# Varying a minibinder against nuclear protein SET

The target was nuclear protein SET from Burkholderiales, or possibly one domain of it.

Target sequence: MRRIAVRHSPIHGRGVFAAVTISAGDPILEYKGEIISAKEAQRRYERSAAEDGHTFFFGLDDGRMIDGARGGNSARWINHSCAPNCEAEQEGDRVFIRATRRIEEGAEVFIDYALDVEGRRTAALKRLYACRCGARRCRGTMLDARR

Starting minibinder, 94 residues: QYAYNADNMTKEQKIEEIENFKSRLIDYFDKYPEKGKGKKYIDEVLSKEGKEREEAAEKLVLSKLSKAEKEGKITLNDVYGSFDEAFLLLENLQ

This is the structural model for those sequences.
């Protein structure tokens, strides 16, 4: 049964939406893609930025990245919210998206990106990763505030 | 670190990506249930527009791939996702 759909998002570009109501705790999908080193991800990011292309990276706990542009699926379009309705859980070197709340049919699926960028968090860096999710408790940034 | 996505593709990049998703879709339907028919099925779906195209894709998936999903050989959400991405790119060529 179809459980999600990729649609245009009023928040940002494309997004993932519930095609049916999803219960709290339900698995949604795996974040698929090519597993690459952080160094290779940096190279791909720099090339993509120069070409104004898409970047679809998910960071693993050991510093490697999943490149959703290579062999990926719809999980790559999941947008950020500071008040998300899903979370990403890593099991080994695989990442699974799971609902943390009931998600009504037609509602957009979100995770908290909680980006962990090495180095000093300058105003320029915060602006690069600015957040406009619309949540009342929005941090104004996709960067992880707890660091 | 999570994906940042921006739809800044040129027309040529969009066409290439559409062909990539079309090829992936053809591969799904070349395996199940009738070998070698994937191109025909996908061309017929993509010849339609808007809601008619979405309905044709869903009908095709359910009619041709449901058994394979039941047997654990394929995940239909990945197939639906590939159609969704191709359709969104086609809409943006206009």
């Amino acid at each position: 049964m179809r459980r999600i759909a990729v649609r245009h998002s009023p928040i940002h570009g494309r997004g993932v939406f519930a095609a049916v109501t999803i219960s709290a705790g339900d698995p949604i999908l795996e974040y698929k893609g090519e597993i690459i080193s952080a160094k290779e991800a940096q190279r791909r990011y720099e090339r993509s930025a120069a070409e104004d292309g898409h970047t679809f990276f998910f960071g693993l706990d050991d510093g490697r990245m999943i490149d959703g542009a290579r062999g990926g699926n719809s999980a790559r379009w999941i947008n950020h919210s500071c008040a998300p309705n899903c979370e990403a859980e890593q099991e080994g070197d695989r990442v699974f998206i799971r609902a943390t709340r009931r998600i009504e049919e037609g509602a957009e699926v979100f995770i908290d990106y909680a980006l962990d960028v090495e180095g000093r968090r300058t105003a320029a860096l915060k602006r690069l990763y600015a957040c406009r999710c619309g949540a009342r408790r929005c941090r104004g940034t996709m960067l992880d505030a707890r660091r | 670190q999570y994906a940042y996505n921006a739809d800044n593709m040129t027309k040529e990049q969009k066409i290439e990506e559409i062909e990539n998703f079309k090829s992936r879709l053809i591969d799904y339907f070349d395996k199940y249930p009738e070998k070698g028919k994937g191109k025909k099925y996908i061309d017929e779906v993509l010849s339609k527009e808007g809601k008619e195209r979405e309905e044709a894709a869903e009908k095709l998936v359910l009619s041709k791939l449901s058994k394979a999903e039941k047997e654990g050989k394929i995940t239909l959400n990945d197939v639906y996702g590939s159609f969704d991405e191709a359709f969104l790119l086609l809409e943006n060529l206009q």

The target's site was rich in positive charge: Arg2 and Lys32 lay in loops, Arg7 and Arg14 in strands, and Arg76 beside Trp77 in a helix. The binder met it mainly through helix 4 and an N-terminal loop. All structures and outcomes here were computed, not measured. Each mutant was compared with the reference, the best design up to that point.

## Mutant 1

Aspartate went in place of Thr75, a binder loop residue without steady target contact. With this change, the binder was predicted to bind far worse. No reliable pose emerged, and the contacts offered no explanation.

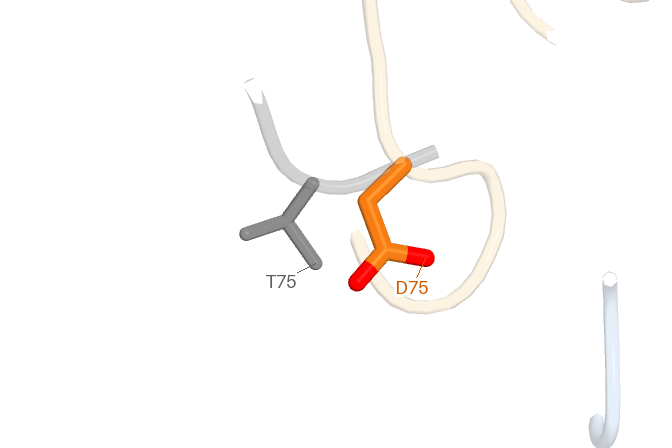
Aspartate (orange) in place of Thr75 (gray), with no target residue (otherwise blue) near enough to draw. Here and below, any dashes link polar atoms that lie close in one sampled model; the discussion ignores those that don't recur across predictions.

## Mutant 2

Phenylalanine replaced both loop residue Tyr2, which rested against target Tyr113 and Leu115, and Gly81 in helix 4, which grazed target Ser74. The pair strongly disfavored predicted binding, leaving the pose uncertain. A ring at position 81 may have crowded the interface, but neither change was tested alone.

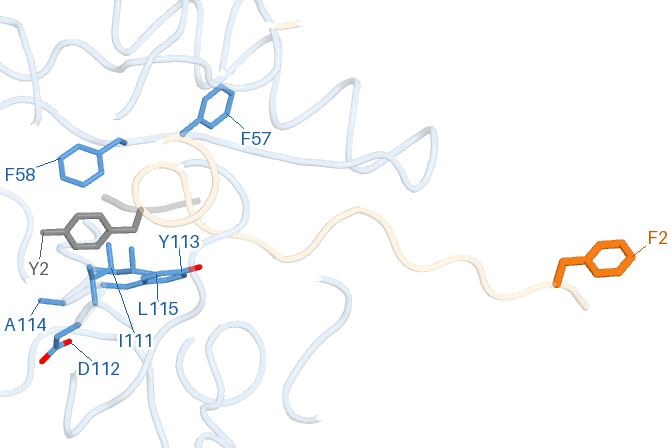
Phenylalanine in place of Tyr2, overlaid on the earlier pose near target Phe57, Tyr113 and Leu115.

## Mutant 3

Serine replaced loop residue Ala6, whose backbone hydrogen-bonded to target His54, and glutamate replaced Asn92 in helix 4, which brushed target His8 and Arg14. This mutant performed better in the prediction and became the reference. Ser6 only skimmed target Arg14 and His54, and Glu92 held no steady contact. Added negative charge may have suited the basic site, though neither change could be credited separately.

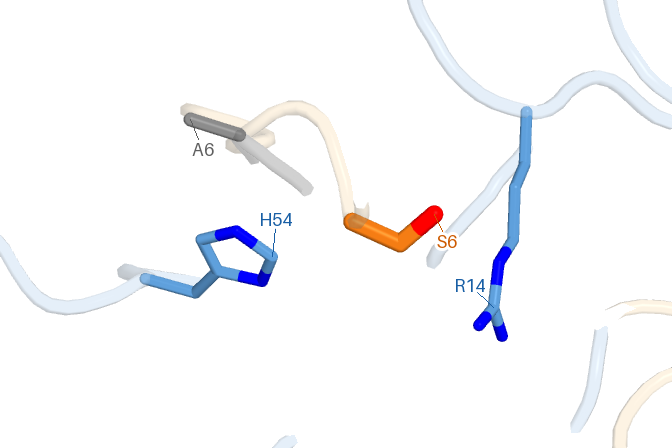
Serine in place of Ala6 near target Arg14 and His54, with the earlier binder overlaid on the mutant's pose.

## Mutant 4

Arginine went in place of Leu88, which lay in helix 4 against target Val6, Arg7 and Arg14. Once it was introduced, the modelled interaction weakened sharply, with no dependable pose. A positive charge probably fitted poorly between two target arginines, where leucine had supplied nonpolar packing.

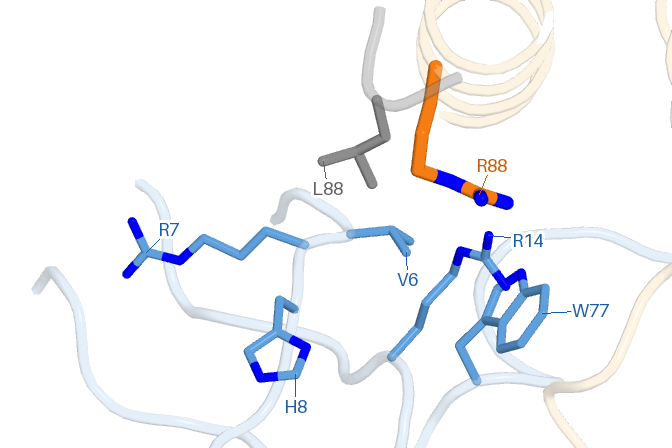
Arginine in place of Leu88, near target Val6, Arg7, His8 and Arg14.

## Mutant 5

In helix 4, aspartate replaced Tyr80, which leaned on target Arg2, and valine replaced Glu85, which formed salt bridges with target Arg14 and Arg76 and hydrogen-bonded to Trp77. So altered, the binder was expected to bind far worse. It could not be placed reliably. Valine cannot make glutamate's polar contacts, although either change could have been responsible.

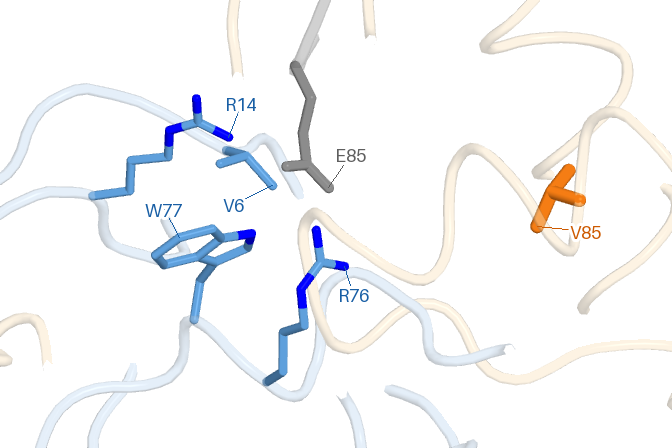
Valine in place of Glu85, overlaid on the earlier pose near target Arg14, Arg76 and Trp77.

## Mutant 6

Phenylalanine replaced loop residue Tyr4, which lightly touched target His54 and Trp77, and glutamine replaced Tyr80, the neighbor of target Arg2. Together they disfavored computed binding. Phe4 grazed target Asp52 and Thr55, while Gln80 still met Arg2. Losing either Tyr4's hydroxyl or Tyr80's broad ring may have mattered.

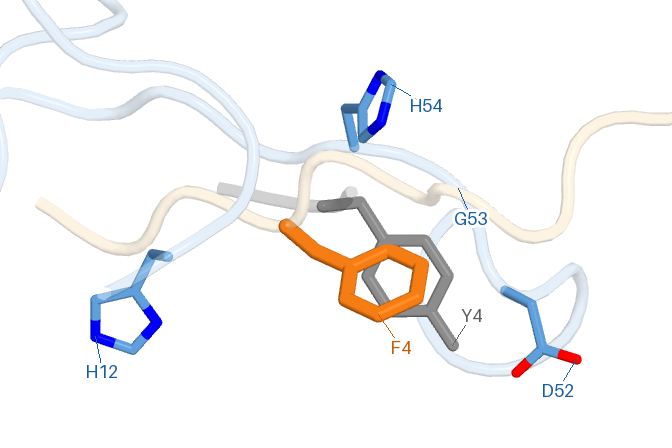
Phenylalanine in place of Tyr4, near target His12, Asp52 and His54.

## Mutant 7

Glutamate went in place of Leu62, a helix 3 residue with no lasting target contact. The mutant was predicted to perform on par with the reference and was not kept. Glu62 hydrogen-bonded to the backbone of target Met1, perhaps worth little at a chain end, where residues are often mobile.

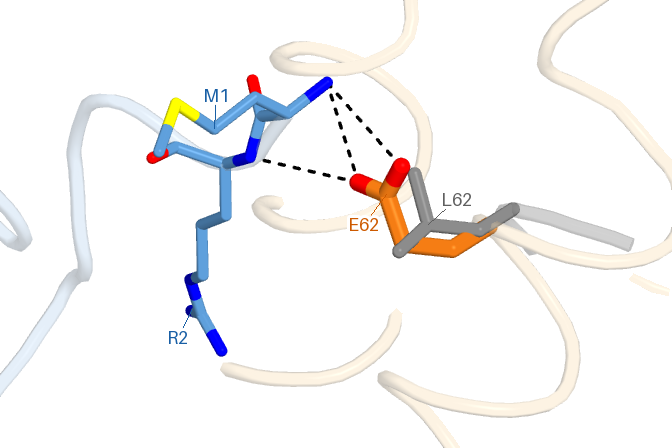
Glutamate in place of Leu62, near target Met1 and Arg2.

## Mutant 8

Leucine replaced Tyr2, which in this reference lay against target Tyr45 and Tyr129 and hydrogen-bonded to Tyr129 and, backbone to backbone, Thr55. Tyrosine also replaced Leu89 in helix 4, which brushed target Arg14. With both introduced, the modelled interaction stayed about the same, and the reference stood. Binder Leu2, Tyr89 and Gln1 settled against target Leu115, Arg14 and Phe58 respectively, possibly offsetting the lost contacts.

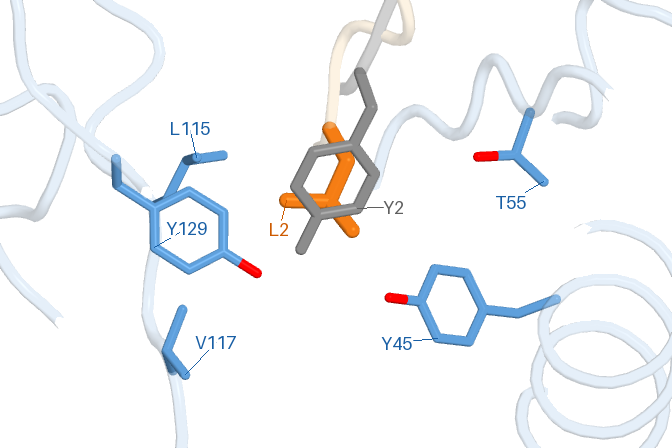
Leucine in place of Tyr2, near target Tyr45, Thr55, Leu115 and Tyr129.

## Mutant 9

Aspartate again went in place of Thr75, which now grazed target Lys32 in a binder carrying Ser6 and Glu92. This time the binder was predicted to bind better, and it became the reference. Asp75 formed a salt bridge with target Arg3. Binder Arg24 gained a hydrogen bond to the target backbone at Gly72, as did Glu69 and Asn77 at Met1. Given mutant 1, the aspartate's value apparently depended on the surrounding design.

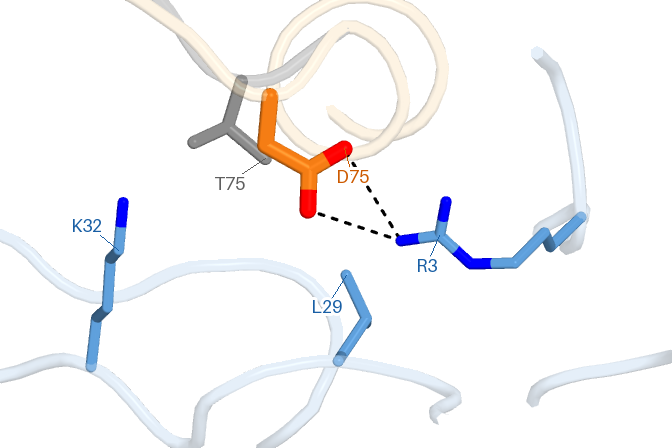
Aspartate in place of Thr75, near target Arg3, Leu29 and Lys32.

## Mutant 10

Glutamate again replaced Leu62, which still lacked steady target contact. Alongside Asp75, the change favored predicted binding and was carried forward. The contacts did not explain this: Glu62 found no stable partner, and binder Tyr2 lost its packing against target Leu115. Longer-range attraction to the basic site was one possibility, though mutant 7 had shown no such benefit.

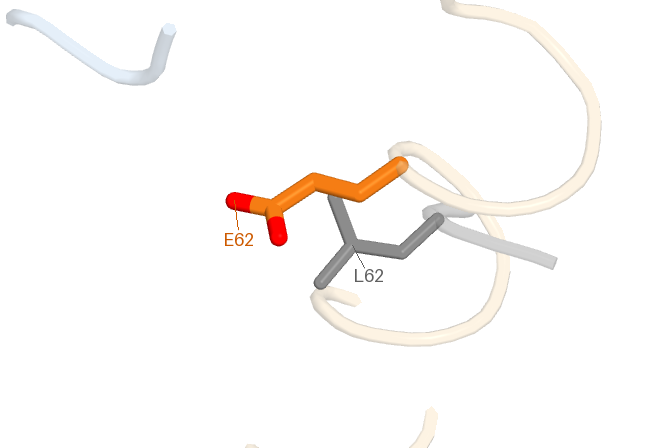
Glutamate in place of Leu62, with no target residue near enough to draw.

## Mutant 11

Alanine went in place of Leu89, which only skimmed target Arg14. In the computation, this mutant performed worse than the reference. Ala89 still brushed Arg14, but that arginine's salt bridge passed from binder Glu85 to Glu17. Binder Glu69 lost its bond to target Met1, and binder Arg24 approached the like-charged target Arg76. Since tyrosine had been tolerated in mutant 8, bulk here may have helped position neighboring side chains.

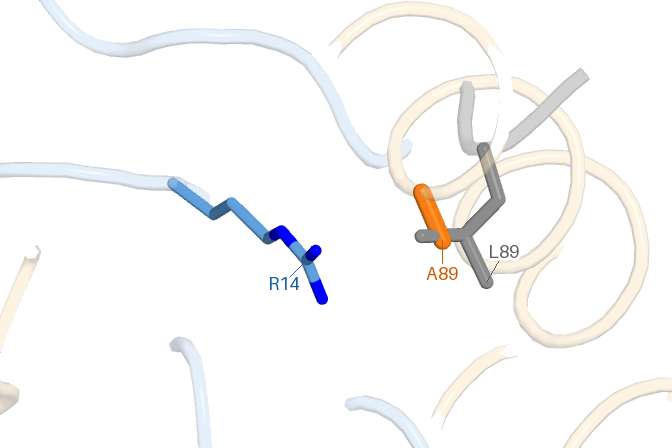
Alanine in place of Leu89, beside target Arg14.

## Mutant 12

Aspartate replaced Glu85, which paired with target Arg14 and Arg76, hydrogen-bonded to Ser74 and Trp77, and rested against Val6 and Trp77. Once the side chain was shortened, the predicted interaction weakened greatly. Asp85 kept both salt bridges and the Trp77 bond, but lost the packing and the Ser74 bond, and the pose shifted. Charge alone seemed insufficient without glutamate's extra methylene of reach.

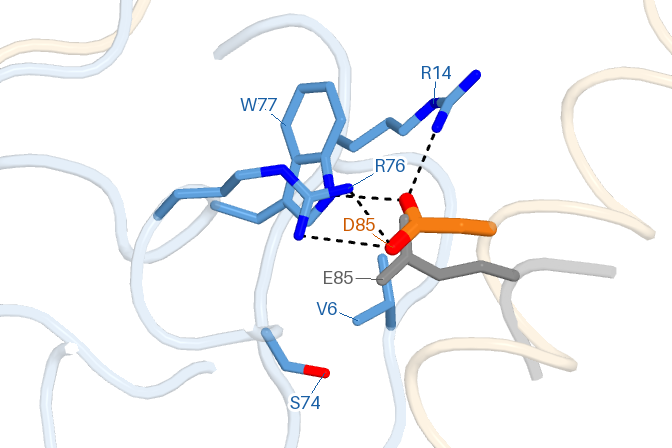
Aspartate in place of Glu85, among target Val6, Arg14, Ser74, Arg76 and Trp77.

## Mutant 13

Proline replaced Ser6, now without steady target contact, and asparagine replaced Asp75, the partner of target Arg3. With both changes, the binder was expected to bind far worse. It moved on the target, Pro6 made no lasting contact, and Asn75 merely grazed target Ile28. The lost salt bridge was a plausible cause, but so was proline's restriction of the loop.

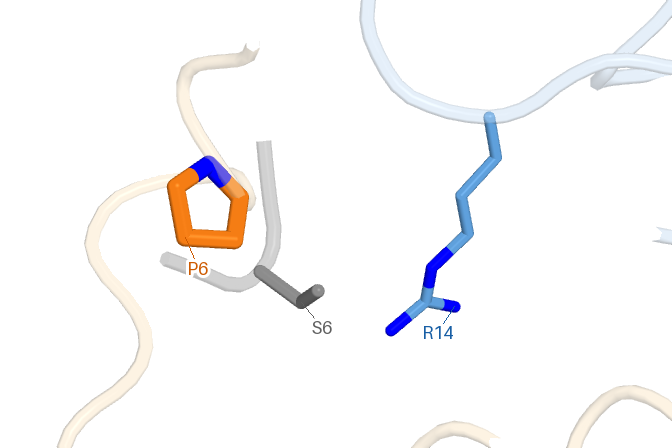
Proline in place of Ser6, near target Arg14.

## Mutant 14

Lysine replaced loop residue Ala3, which brushed target Phe56, and phenylalanine replaced Asn77 in helix 4, which hydrogen-bonded to the target backbone at Met1, Arg3 and Ile4. These changes heavily disfavored modelled binding. In an altered pose, Lys3 reached target Phe56, Trp77, Asn79 and Tyr113, and Phe77 met target Ile4, Leu29, Asn73 and Ser74. These contacts probably could not repay the loss of asparagine's hydrogen bonds and binder Asp75's salt bridge, though the two changes were not separated.

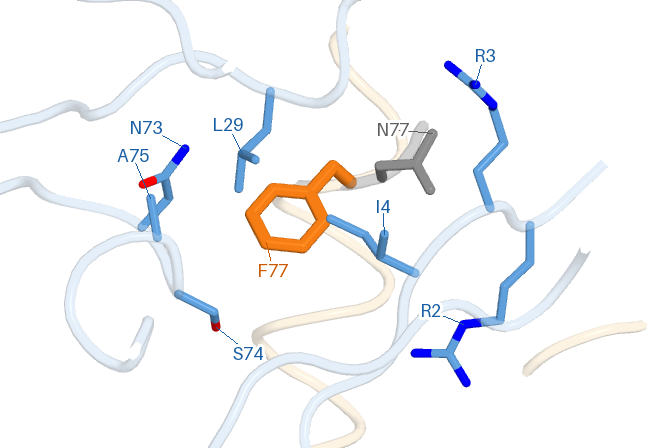
Phenylalanine in place of Asn77, near target Arg3, Ile4, Leu29 and Asn73.

## Mutant 15

Aspartate alone went in place of Tyr80, which lay against target Arg2. The mutant was predicted to perform far worse than the reference. Asp80 touched target Arg2 and Ile4 and hydrogen-bonded to the backbone of Arg3 and Ile4, but the binder shifted, and its Asn77 lost bonds to target Met1 and Ile4. Aspartate may have competed with Asn77 for that backbone. Taken with mutant 6, this suggested that a ring suited position 80 better than a smaller polar group.

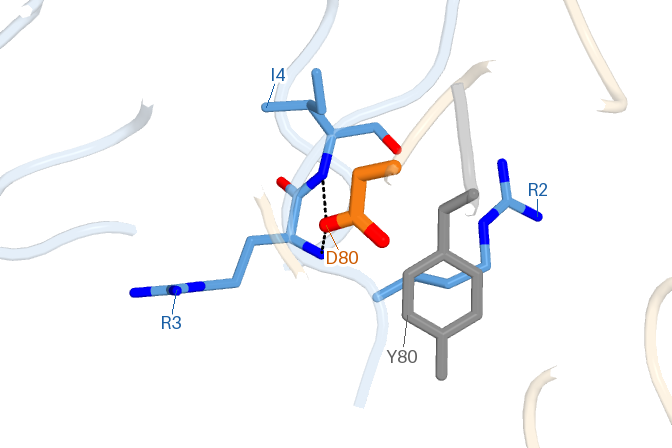
Aspartate in place of Tyr80, near target Arg2, Arg3 and Ile4.

## The best design and what the target favored

Mutant 10 was best overall, carrying Ser6, Glu62, Asp75 and Glu92. It ranked far above the start, with a confidently predicted interface.

Final sequence: QYAYNSDNMTKEQKIEEIENFKSRLIDYFDKYPEKGKGKKYIDEVLSKEGKEREEAAEKLVESKLSKAEKEGKIDLNDVYGSFDEAFLLLEELQ

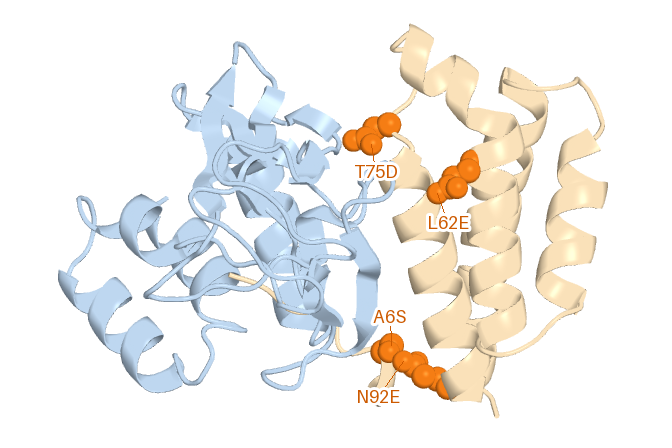
The whole final complex, with the target pale blue, the binder pale orange and side chains differing from the start as orange spheres.

The predictions favored an acidic binder face, centered on helix 4, against this basic site. Binder Glu85 reached target Arg14 and Arg76, and Asp75 paired with target Arg3, helping once Ser6 and Glu92 were present. Binder Asp78 paired with target Lys32, and Asp84 with target Arg2 and Arg7, though neither aspartate was varied.

Among those charges, the predictions favored a binder with a small amide at position 77 to bond with the target backbone, an aromatic ring at 80, a nonpolar side chain at 88 and some bulk at 89. The binder's N-terminal loop changed partners often and gave less guidance. The changes to avoid were a positive charge at 88, a shorter acid at 85, alanine at 89 and aspartate at 80, where even a neighboring target arginine did not make an acid favorable.